Substitutions in a nanobody against a Paenibacillaceae transcriptional regulator

The target is a transcriptional regulator from Paenibacillaceae; the sequence shown may be one domain of it.

Target sequence: MTRENNIFDNMTLQEYLRGAAKRLPEQSASILMILKTKGSMNMNRLTLTAEINRSLLNKFVTPLEVMGLIQLDRYGMTKEYSLTALGEAFLNLK

The binder is a nanobody of 113 residues, and this is the starting design.

Starting design: DVQLVESGGGLVQPGGSLRLSCAASESVISLYQMAWYRQGPGEQRELVAVINTGGNTLYADSVKGRFTISRDNAKNMVYLLMSNLRPEDTAVYYCNRNEGRPWGQGTQVTVSS

The two are predicted to dock like this:
């Protein structure tokens, strides 16, 4: 079986990540910067700070969670999003 | 707040191995992506390795294939197994969740003949 050329065989990880960053919704990029500059916050505060409709918040945080750039902190019954070490490194990539 | 204590550093010859430990004061570290950073003489602190809650790992290119990050959530521990050490790996090593939280004292690793 001939191995077919994979699109990732000719692309560096940095090139892929920079492209992914351009494809992120503007609101997702805002969330990253908010968490970097203001620290962790719960979902309600995050929606207010980022000016995002509460019903749409998951649309913008899910890509960041899948990429491993943010994580959910747990404090008993309180849940807060925070930037990961990978998320900090990702922001420094540009 | 959770306190993190690094240990296991020391003086080793090039090619040697060390296992660093990161002990958490509370059991909550199992909920977080954890990382090892290092700071060499006159250098900025740099990310070395990351481990997520599911055990998946990422490494800086300079240490990939030589260092292994792992975790033991039952013991509230994160480890960094360093093998085939080079003089360039000489640094103070720190564990943390991200750069925005307080740093521990770190543990010194010195690689010299």
């Amino acid at each position: 079986m001939t191995r077919e050329n994979n699109i990732f065989d000719n692309m560096t990880l940095q090139e892929y990540l920079r492209g992914a960053a351009k494809r992120l919704p503007e609101q997702s990029a805002s969330i990253l910067m908010i968490l970097k500059t203001k620290g962790s916050m719960n979902m309600n505060r995050l929606t207010l700070t980022a000016e995002i409709n509460r019903s749409l918040l998951n649309k913008f945080v899910t890509p960041l969670e899948v990429m491993g750039l943010i994580q959910l902190d747990r404090y008993g019954m309180t849940k807060e999003y925070s930037l990961t070490a990978l998320g900090e490194a990702f922001l420094n990539l540009k | 707040d959770v306190q993190l204590v690094e240990s296991g550093g020391g003086l080793v010859q090039p090619g040697g191995s060390l296992r660093l430990s990161c002990a958490a004061s509370e059991s909550v570290i199992s909920l977080y992506q954890m990382a090892w950073y290092r700071q060499g003489p006159g250098e900025q602190r740099e990310l070395v390795a990351v481990i997520n809650t599911g055990g998946n790992t990422l490494y800086a290119d300079s240490v990939k294939g030589r260092f292994t990050i792992s975790r033991d959530n039952a013991k509230n521990m994160v480890y960094l197994l360093m093998s085939n050490l080079r003089p360039e790996d000489t640094a103070v090593y720190y564990c943390n969740r991200n750069e925005g939280r307080p740093w521990g004292q770190g543990t010194q690793v010195t690689v010299s003949s």

The site combines target helices, strands and loops. In the starting model, the binder's Tyr32 and Gln33 (CDR1), Leu58 (CDR2), and Arg97, Asn98 and Glu99 (CDR3) meet a stretch of the target running from Gly68 to Glu88. Arg97 forms a salt bridge with the target's Asp73, and Leu58 packs against its Leu86.

Nobody has measured binding here: the structures and the effects alike are computed by a structure prediction model. Each mutant is built on the incumbent, the best design so far, and replaces it only if predicted to bind better.

1. Does p.Tyr32Thr/Leu58His leave predicted binding unchanged?

Result: No, predicted binding goes down plainly. In the incumbent, Tyr32 in CDR1 lies against the target's Gln71 and Asp73, while Leu58 in CDR2 covers Leu86. The mutant has no reliable modelled pose, so its contacts are unknown. A likely reason is lost packing: threonine is smaller than tyrosine, and histidine is more polar than leucine.

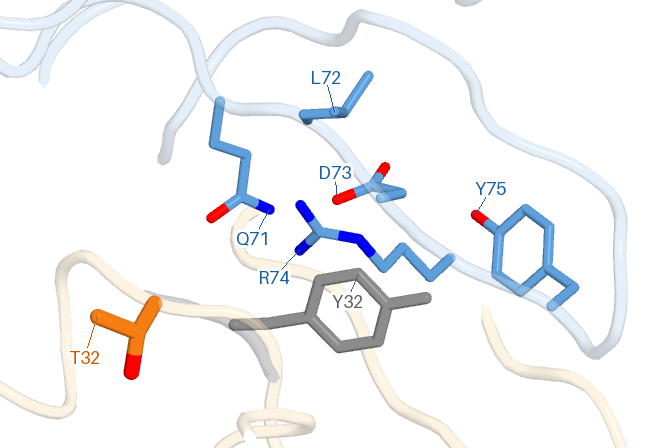
Close-up of p.Tyr32Thr near the target's Gln71, Asp73 and Arg74, with the old side chain gray, the new one orange and target residues blue. In every panel, a dashed line is a polar contact in that particular model; some don't hold up in repeat predictions, and the text doesn't count them.

2. Judge the p.Tyr32Arg/Glu99Lys mutant: does predicted binding to the target drop?

Result: Yes, it drops plainly. Tyr32 loses its aromatic ring, which rests on the target's Gln71 and Asp73. Glu99, in CDR3, sits uncomfortably close to the target's Glu88, a like charge, although its backbone hydrogen-bonds there. Lysine should ease that repulsion, yet the pair still loses. With no trustworthy pose, the contacts can't say which substitution is responsible.

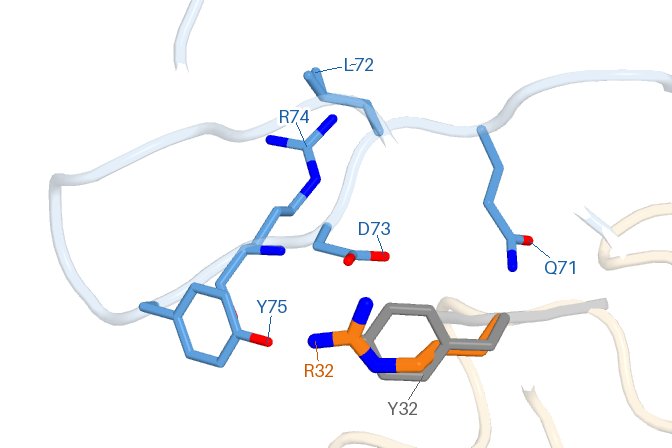
Close-up of p.Tyr32Arg laid onto the earlier design's pose, with the target's Gln71, Asp73 and Arg74.

3. Relative to the incumbent, would p.Gln33Asp/Leu58Trp be expected to raise or lower binding to the target?

Result: Lower it, most likely, and plainly. Gln33 in CDR1 is busy: its side chain hydrogen-bonds to Thr84 and to the backbone of Gly68, Ala85 and Leu86 on the target, and its own backbone bonds to Gln71. Aspartate is shorter and charged, so it probably cannot replace that network. Tryptophan at 58 is much bulkier than leucine. The model gives no dependable pose to separate the two.

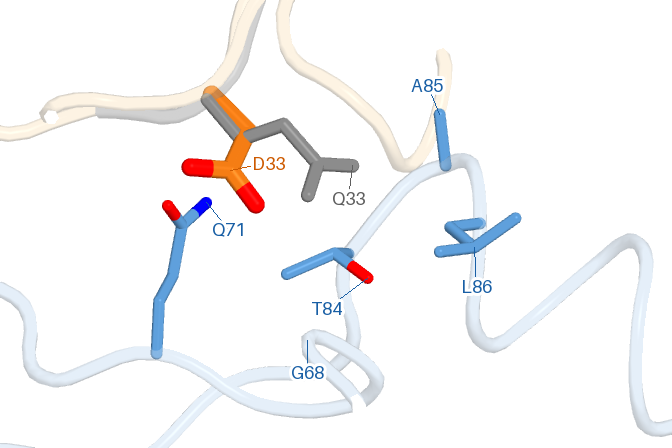
Close-up of p.Gln33Asp laid onto the earlier design's pose, with the target's Gly68, Gln71, Thr84 and Leu86.

4. If p.Gln33Asn/Asn98Ala were made, would predicted binding to the target suffer?

Result: Yes, predicted binding would suffer, plainly. Asparagine keeps glutamine's amide but is shorter, so it may not reach the same partners. Asn98 in CDR3 hydrogen-bonds through its side chain to the backbone of the target's Leu83 and packs against Thr84 and Glu88; alanine has no polar group to keep that bond. The mutant's pose is uncertain, and the blame stays shared.

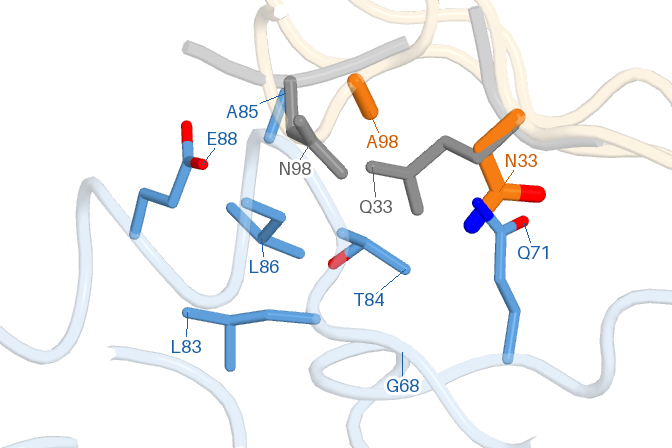
Close-up of p.Gln33Asn/Asn98Ala laid onto the earlier design's pose, with the target's Gln71, Leu83, Thr84 and Glu88.

5. I'd be much obliged if you could tell me whether p.Leu31Val/Gln33His improves the predicted affinity of this binder for the target.

Result: No, predicted affinity drops plainly. Leu31 in CDR1 only grazes the target's Gln71 and Arg74, and valine is a similar, slightly smaller apolar residue. Gln33 has far more to lose, and histidine's ring is a different shape from glutamine's flexible amide. That makes position 33 the likelier culprit, but the pose is unresolved and neither substitution is tested alone.

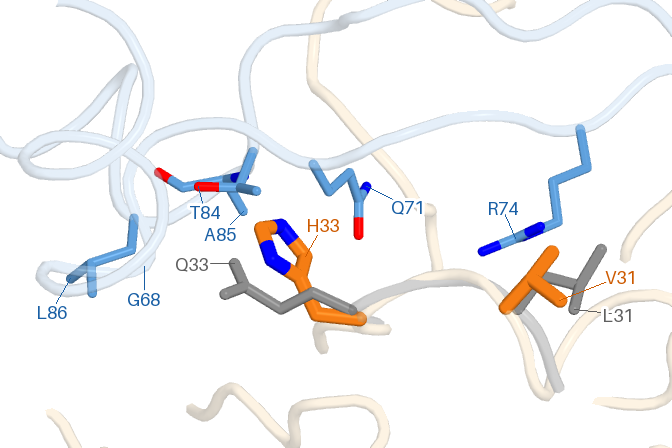
Close-up of p.Leu31Val/Gln33His laid onto the earlier design's pose, with the target's Gln71, Arg74, Thr84 and Leu86.

6. Does p.Gln33Tyr/Leu58Ser leave predicted binding unchanged?

Result: No, predicted binding goes down plainly. Tyrosine brings a bulky ring to a spot where Gln33 makes several hydrogen bonds to the target, while serine removes most of the apolar surface that Leu58 lays on Leu86. Either change could plausibly hurt. The model finds no firm pose, so their shares remain unknown.

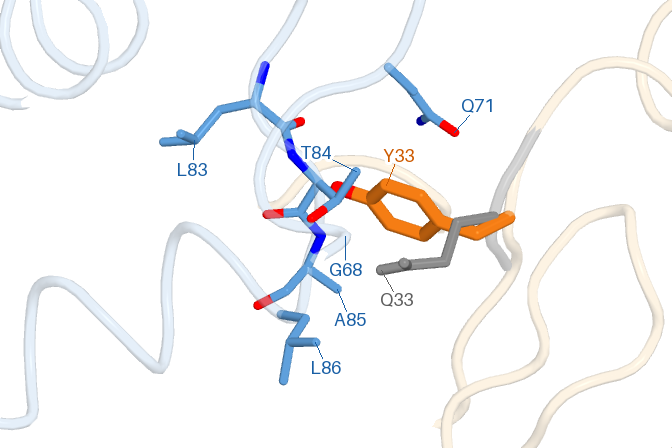
Close-up of p.Gln33Tyr laid onto the earlier design's pose, with the target's Gly68, Gln71, Thr84 and Leu86.

7. Judge the p.Glu99Arg/Gly100Asn mutant: does predicted binding to the target drop?

Result: No, it climbs by a large margin, and this mutant becomes the incumbent. Arg99 now forms a salt bridge with the target's Glu88, where Glu99 had put two negative charges together. Asn100, also in CDR3, lightly touches Leu35, Gly39, Ser40 and Leu83, whereas glycine only brushed Glu88. Elsewhere, Tyr32 gains a hydrogen bond to the backbone of the target's Arg74, and the binder's Arg101 gains one to Tyr75. The charge swap likely helps, but the substitutions arrive together.

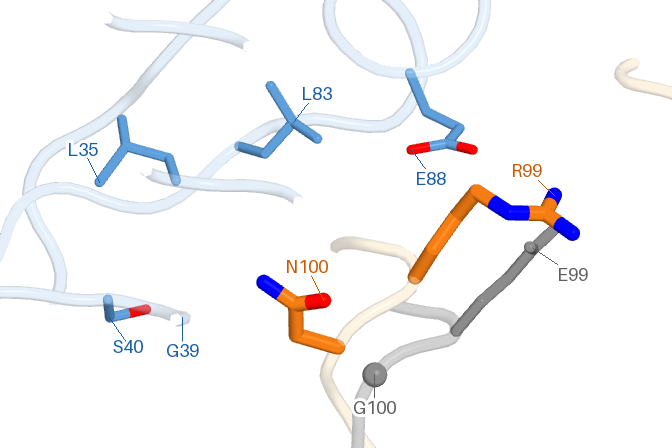
Close-up of p.Glu99Arg/Gly100Asn, with the target's Leu35, Gly39, Ser40, Leu83 and Glu88.

8. Relative to the incumbent, would p.Tyr59Arg/Asn98Arg be expected to raise or lower binding to the target?

Result: Lower it, most likely, and by a lot. Residue 59 in CDR2 keeps its backbone-to-backbone hydrogen bond with the target's Leu13. Arg98 trades packing on Thr84 for a salt bridge with Asp73, but the modelled pose shifts, and hydrogen bonds from Gln33 to Thr84 and from the binder's Arg101 to Tyr75 disappear. The new salt bridge apparently doesn't repay those losses.

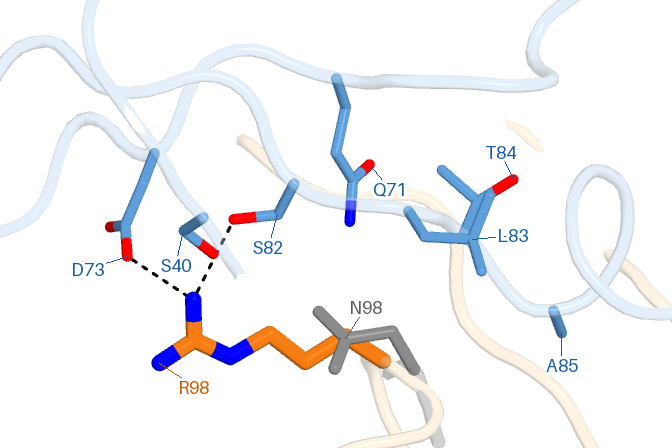
Close-up of p.Asn98Arg, with the target's Asp73, Leu83 and Thr84.

9. If p.Ala35Asp/Asn100Phe were made, would predicted binding to the target suffer?

Result: Yes, predicted binding would suffer badly. Ala35 in CDR1 just touches the target's Ala85, and aspartate puts a charge beside that small apolar residue. Phenylalanine replaces the compact, polar Asn100 near Leu35, Gly39, Ser40 and Leu83 with a large apolar ring. Both look like poor fits, but without a settled pose neither can be singled out.

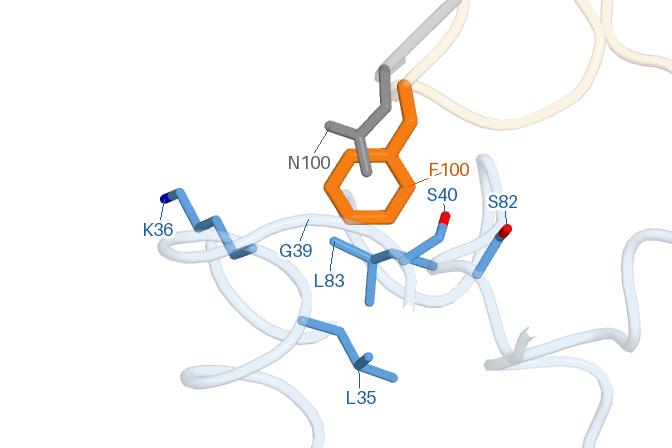
Close-up of p.Asn100Phe laid onto the earlier design's pose, with the target's Leu35, Gly39, Ser40 and Leu83.

10. I'd be much obliged if you could tell me whether p.Leu58Ile/Asn100His improves the predicted affinity of this binder for the target.

Result: No, predicted affinity drops sharply. In this incumbent, Leu58 packs against the target's Phe8, Leu13, Tyr16 and Leu86. Isoleucine is just as apolar but branches differently, so shape may matter here. Histidine is also larger than Asn100. The pose is too uncertain to divide the loss between them.

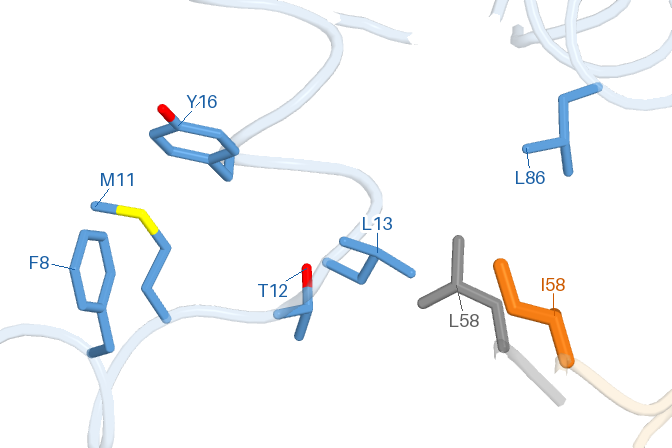
Close-up of p.Leu58Ile, with the target's Phe8, Leu13, Tyr16 and Leu86.

11. Does p.Gly54Arg/Arg101Gln leave predicted binding unchanged?

Result: No, predicted binding goes up plainly, and both substitutions carry forward in the new incumbent. Residue 54 in CDR2 has no steady target contact before or after. Gln101 in CDR3 keeps the hydrogen bond to the target's Tyr75 without arginine's charge. Nearby, Tyr37 in the framework gains a hydrogen bond to Glu88, and Arg99 gains a backbone bond and packing at Leu83, while Gln33 loses its bond to the backbone of Leu86. The direct contacts alone don't explain the gain.

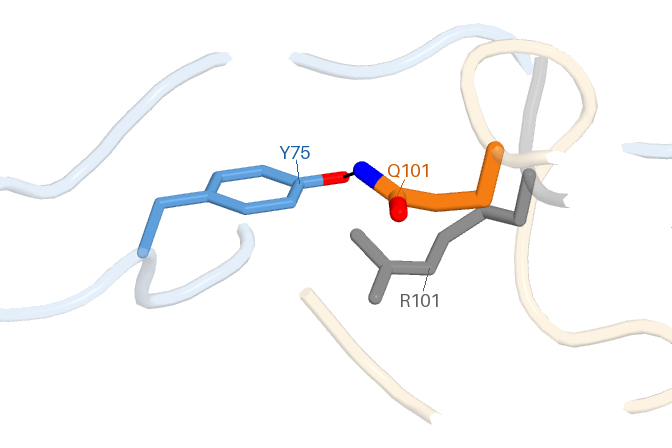
Close-up of p.Arg101Gln, with the target's Tyr75.

12. Judge the p.Tyr32Thr/Asn100Gln mutant: does predicted binding to the target drop?

Result: Yes, it drops plainly. Asn100's side chain now hydrogen-bonds to the target's Ser40 and to the backbone of Leu35 and Leu83; the longer glutamine keeps only light touches. Thr32 bonds to Gln71 but gives up tyrosine's packing and its bond to the backbone of Arg74. Tyr37 also loses its bond to Glu88. Gln33 and Lys64 pick up new backbone contacts, which evidently don't compensate.

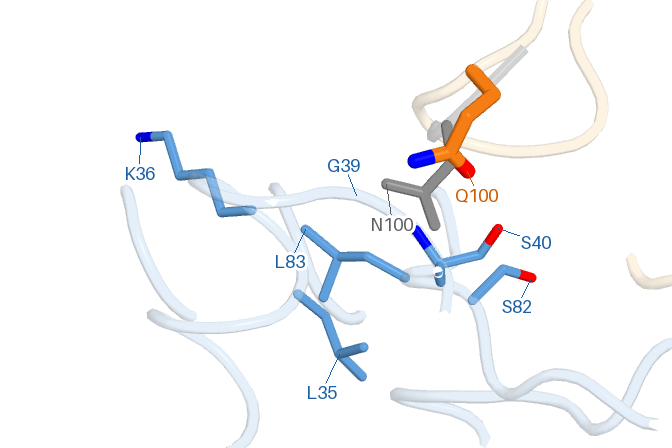
Close-up of p.Asn100Gln, with the target's Leu35, Gly39, Ser40 and Leu83.

13. Relative to the incumbent, would p.Gln33Glu/Asn100Ser be expected to raise or lower binding to the target?

Result: Lower it, most likely, and by a lot. Glutamate is close to glutamine in size but carries a negative charge, which may not suit the hydrogen bonds Gln33 makes to Thr84 and the backbone of Gly68. Serine is smaller than Asn100 and may fall short of its partners. No convincing pose emerges to weigh one against the other.

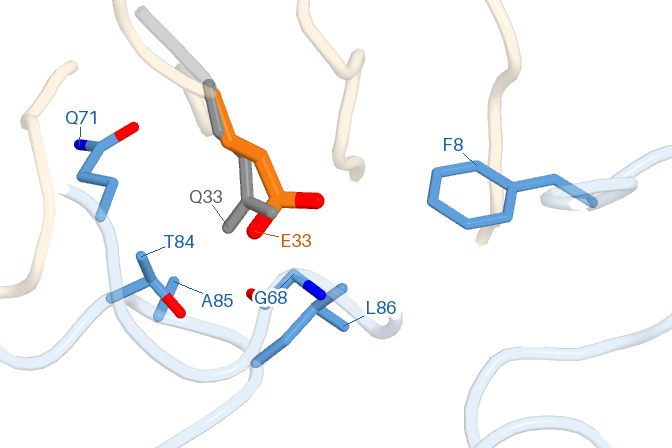
Close-up of p.Gln33Glu laid onto the earlier design's pose, with the target's Gly68, Gln71, Thr84 and Leu86.

14. If p.Val50Leu/Asn100Asp were made, would predicted binding to the target suffer?

Result: Yes, predicted binding would suffer badly. Val50 in CDR2 packs against the target's Leu86, and leucine is slightly larger. Aspartate is nearly the size of Asn100 but swaps a neutral amide for a negative charge, a plausible reason for losing the bonds to Leu35, Ser40 and Leu83. The pose is unclear, so this remains a guess.

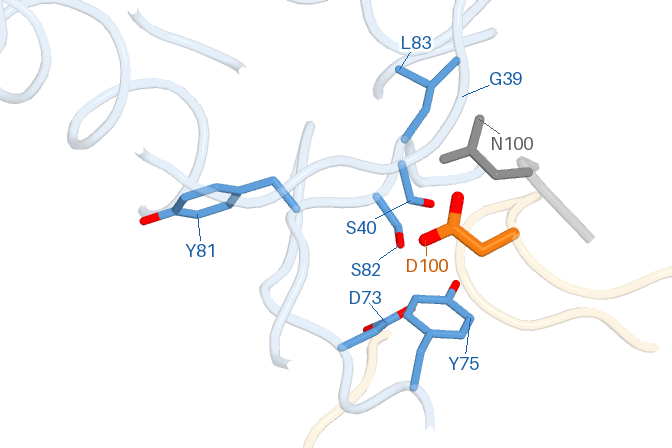
Close-up of p.Asn100Asp laid onto the earlier design's pose, with the target's Gly39, Ser40 and Leu83.

15. I'd be much obliged if you could tell me whether p.Gln33Glu/Arg99Glu improves the predicted affinity of this binder for the target.

Result: No, predicted affinity drops sharply. Arg99 holds a salt bridge with the target's Glu88 and packs on Leu83 and Ala85. Glutamate cannot make that salt bridge and probably brings back the repulsion between like charges. The charge added at position 33 may hurt too, and the unsettled pose leaves the split open.

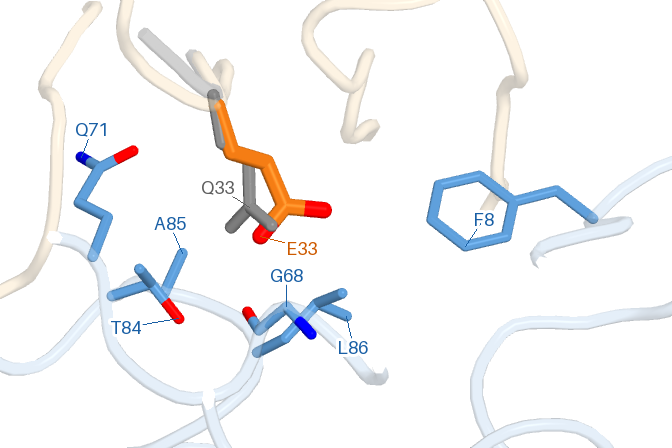
Close-up of p.Gln33Glu laid onto the earlier design's pose, with the target's Gly68, Gln71, Thr84 and Leu86.

16. Does p.Tyr59Trp/Asn100Leu leave predicted binding unchanged?

Result: No, predicted binding goes down plainly. Trp59 keeps the backbone bond to the target's Leu13. Leu100 packs only on Gly39, and the hydrogen bonds to Ser40, Leu35 and Leu83 vanish, as expected for a side chain with no polar group. Tyr37 also loses its bond to Glu88, and Arg99 its packing on Leu83.

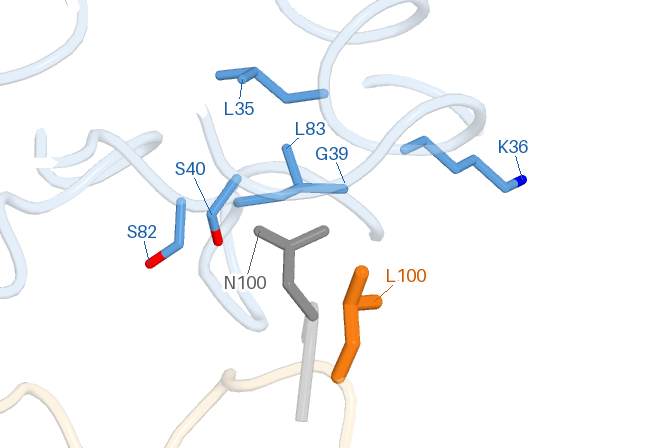
Close-up of p.Asn100Leu, with the target's Leu35, Gly39, Ser40 and Leu83.

17. Judge the p.Thr57Met/Leu58Asn mutant: does predicted binding to the target drop?

Result: Yes, it drops a long way. Leu58 now packs on the target's Phe8, Met11, Tyr16 and Leu86, a largely apolar pocket where a polar asparagine is likely a poor match. Thr57, its CDR2 neighbour, only skims Phe8, so methionine's role is harder to judge. The mutant's pose is not reliable.

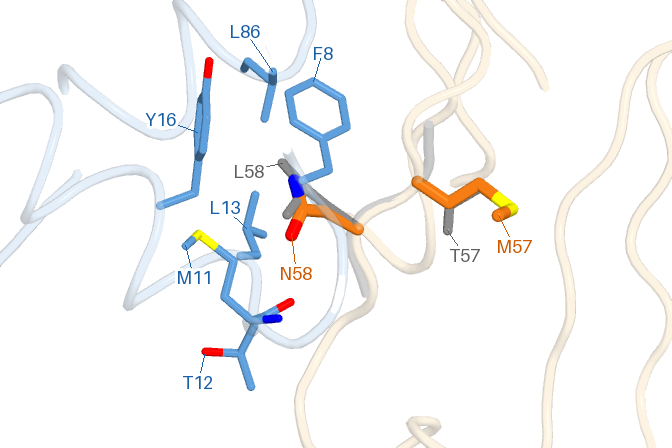
Close-up of p.Thr57Met/Leu58Asn laid onto the earlier design's pose, with the target's Phe8, Met11, Tyr16 and Leu86.

18. Relative to the incumbent, would p.Asn52His/Asn100Tyr be expected to raise or lower binding to the target?

Result: Lower it, most likely, and by a lot. Tyr100 keeps the side-chain bonds to the backbone of the target's Leu35 and Leu83 and packs more widely, but loses the bond to Ser40. His52 in CDR2 gives up Asn52's packing on Phe8. Contacts from Tyr37 to Glu88, Asn98 to Ser82 and Arg99 to Ala85 also go. The contacts don't fully account for so large a drop.

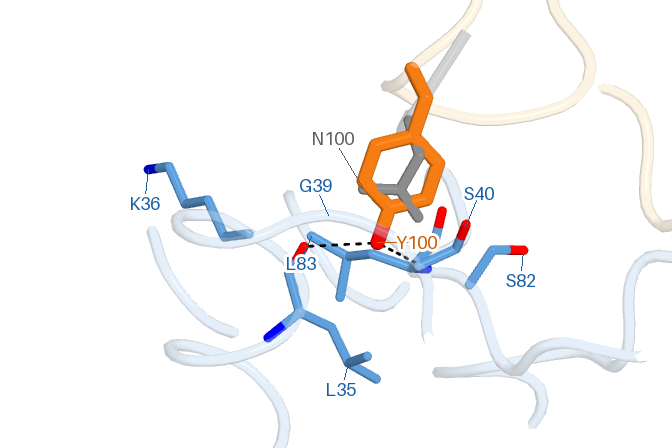
Close-up of p.Asn100Tyr, with the target's Leu35, Gly39, Ser40, Ser82 and Leu83.

The best design overall carries p.Gly54Arg/Glu99Arg/Gly100Asn/Arg101Gln and is predicted to bind far better than the start.

Final design: DVQLVESGGGLVQPGGSLRLSCAASESVISLYQMAWYRQGPGEQRELVAVINTRGNTLYADSVKGRFTISRDNAKNMVYLLMSNLRPEDTAVYYCNRNRNQPWGQGTQVTVSS

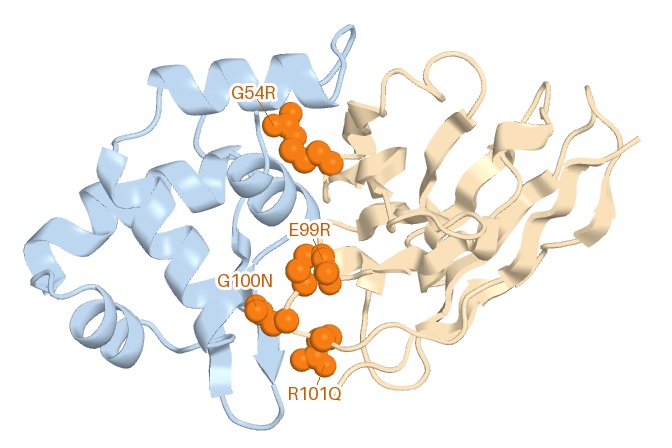
The whole final complex, target pale blue and binder pale orange, with the side chains that differ from the start as orange spheres.

What does this target want from a binder? The predictions favor a positive charge at position 99, facing the target's Glu88. Arginine there is part of the largest gain, and glutamate is best avoided; lysine is unsettled, having been tried only alongside the loss of Tyr32.

At position 100, they favor asparagine, a compact polar side chain that bonds around Leu35, Ser40 and Leu83. Larger, smaller, charged and apolar replacements all fall in the predictions, though always with a partner substitution.

Position 33 favors glutamine: aspartate, asparagine, histidine, tyrosine and glutamate all appear in losing pairs. Position 58 favors leucine against the pocket of Phe8, Met11, Tyr16 and Leu86; polar residues, tryptophan and even isoleucine accompany losses. Tyr32 looks worth keeping for its packing on Gln71 and Asp73, and Asn98 for its polar contacts, with the same caveat about pairs.

Arg97, with its salt bridge to Asp73, is never varied, so its importance is only inferred. Gln101 holds Tyr75 well in the model, while Arg54 touches nothing steadily, and its contribution stays open.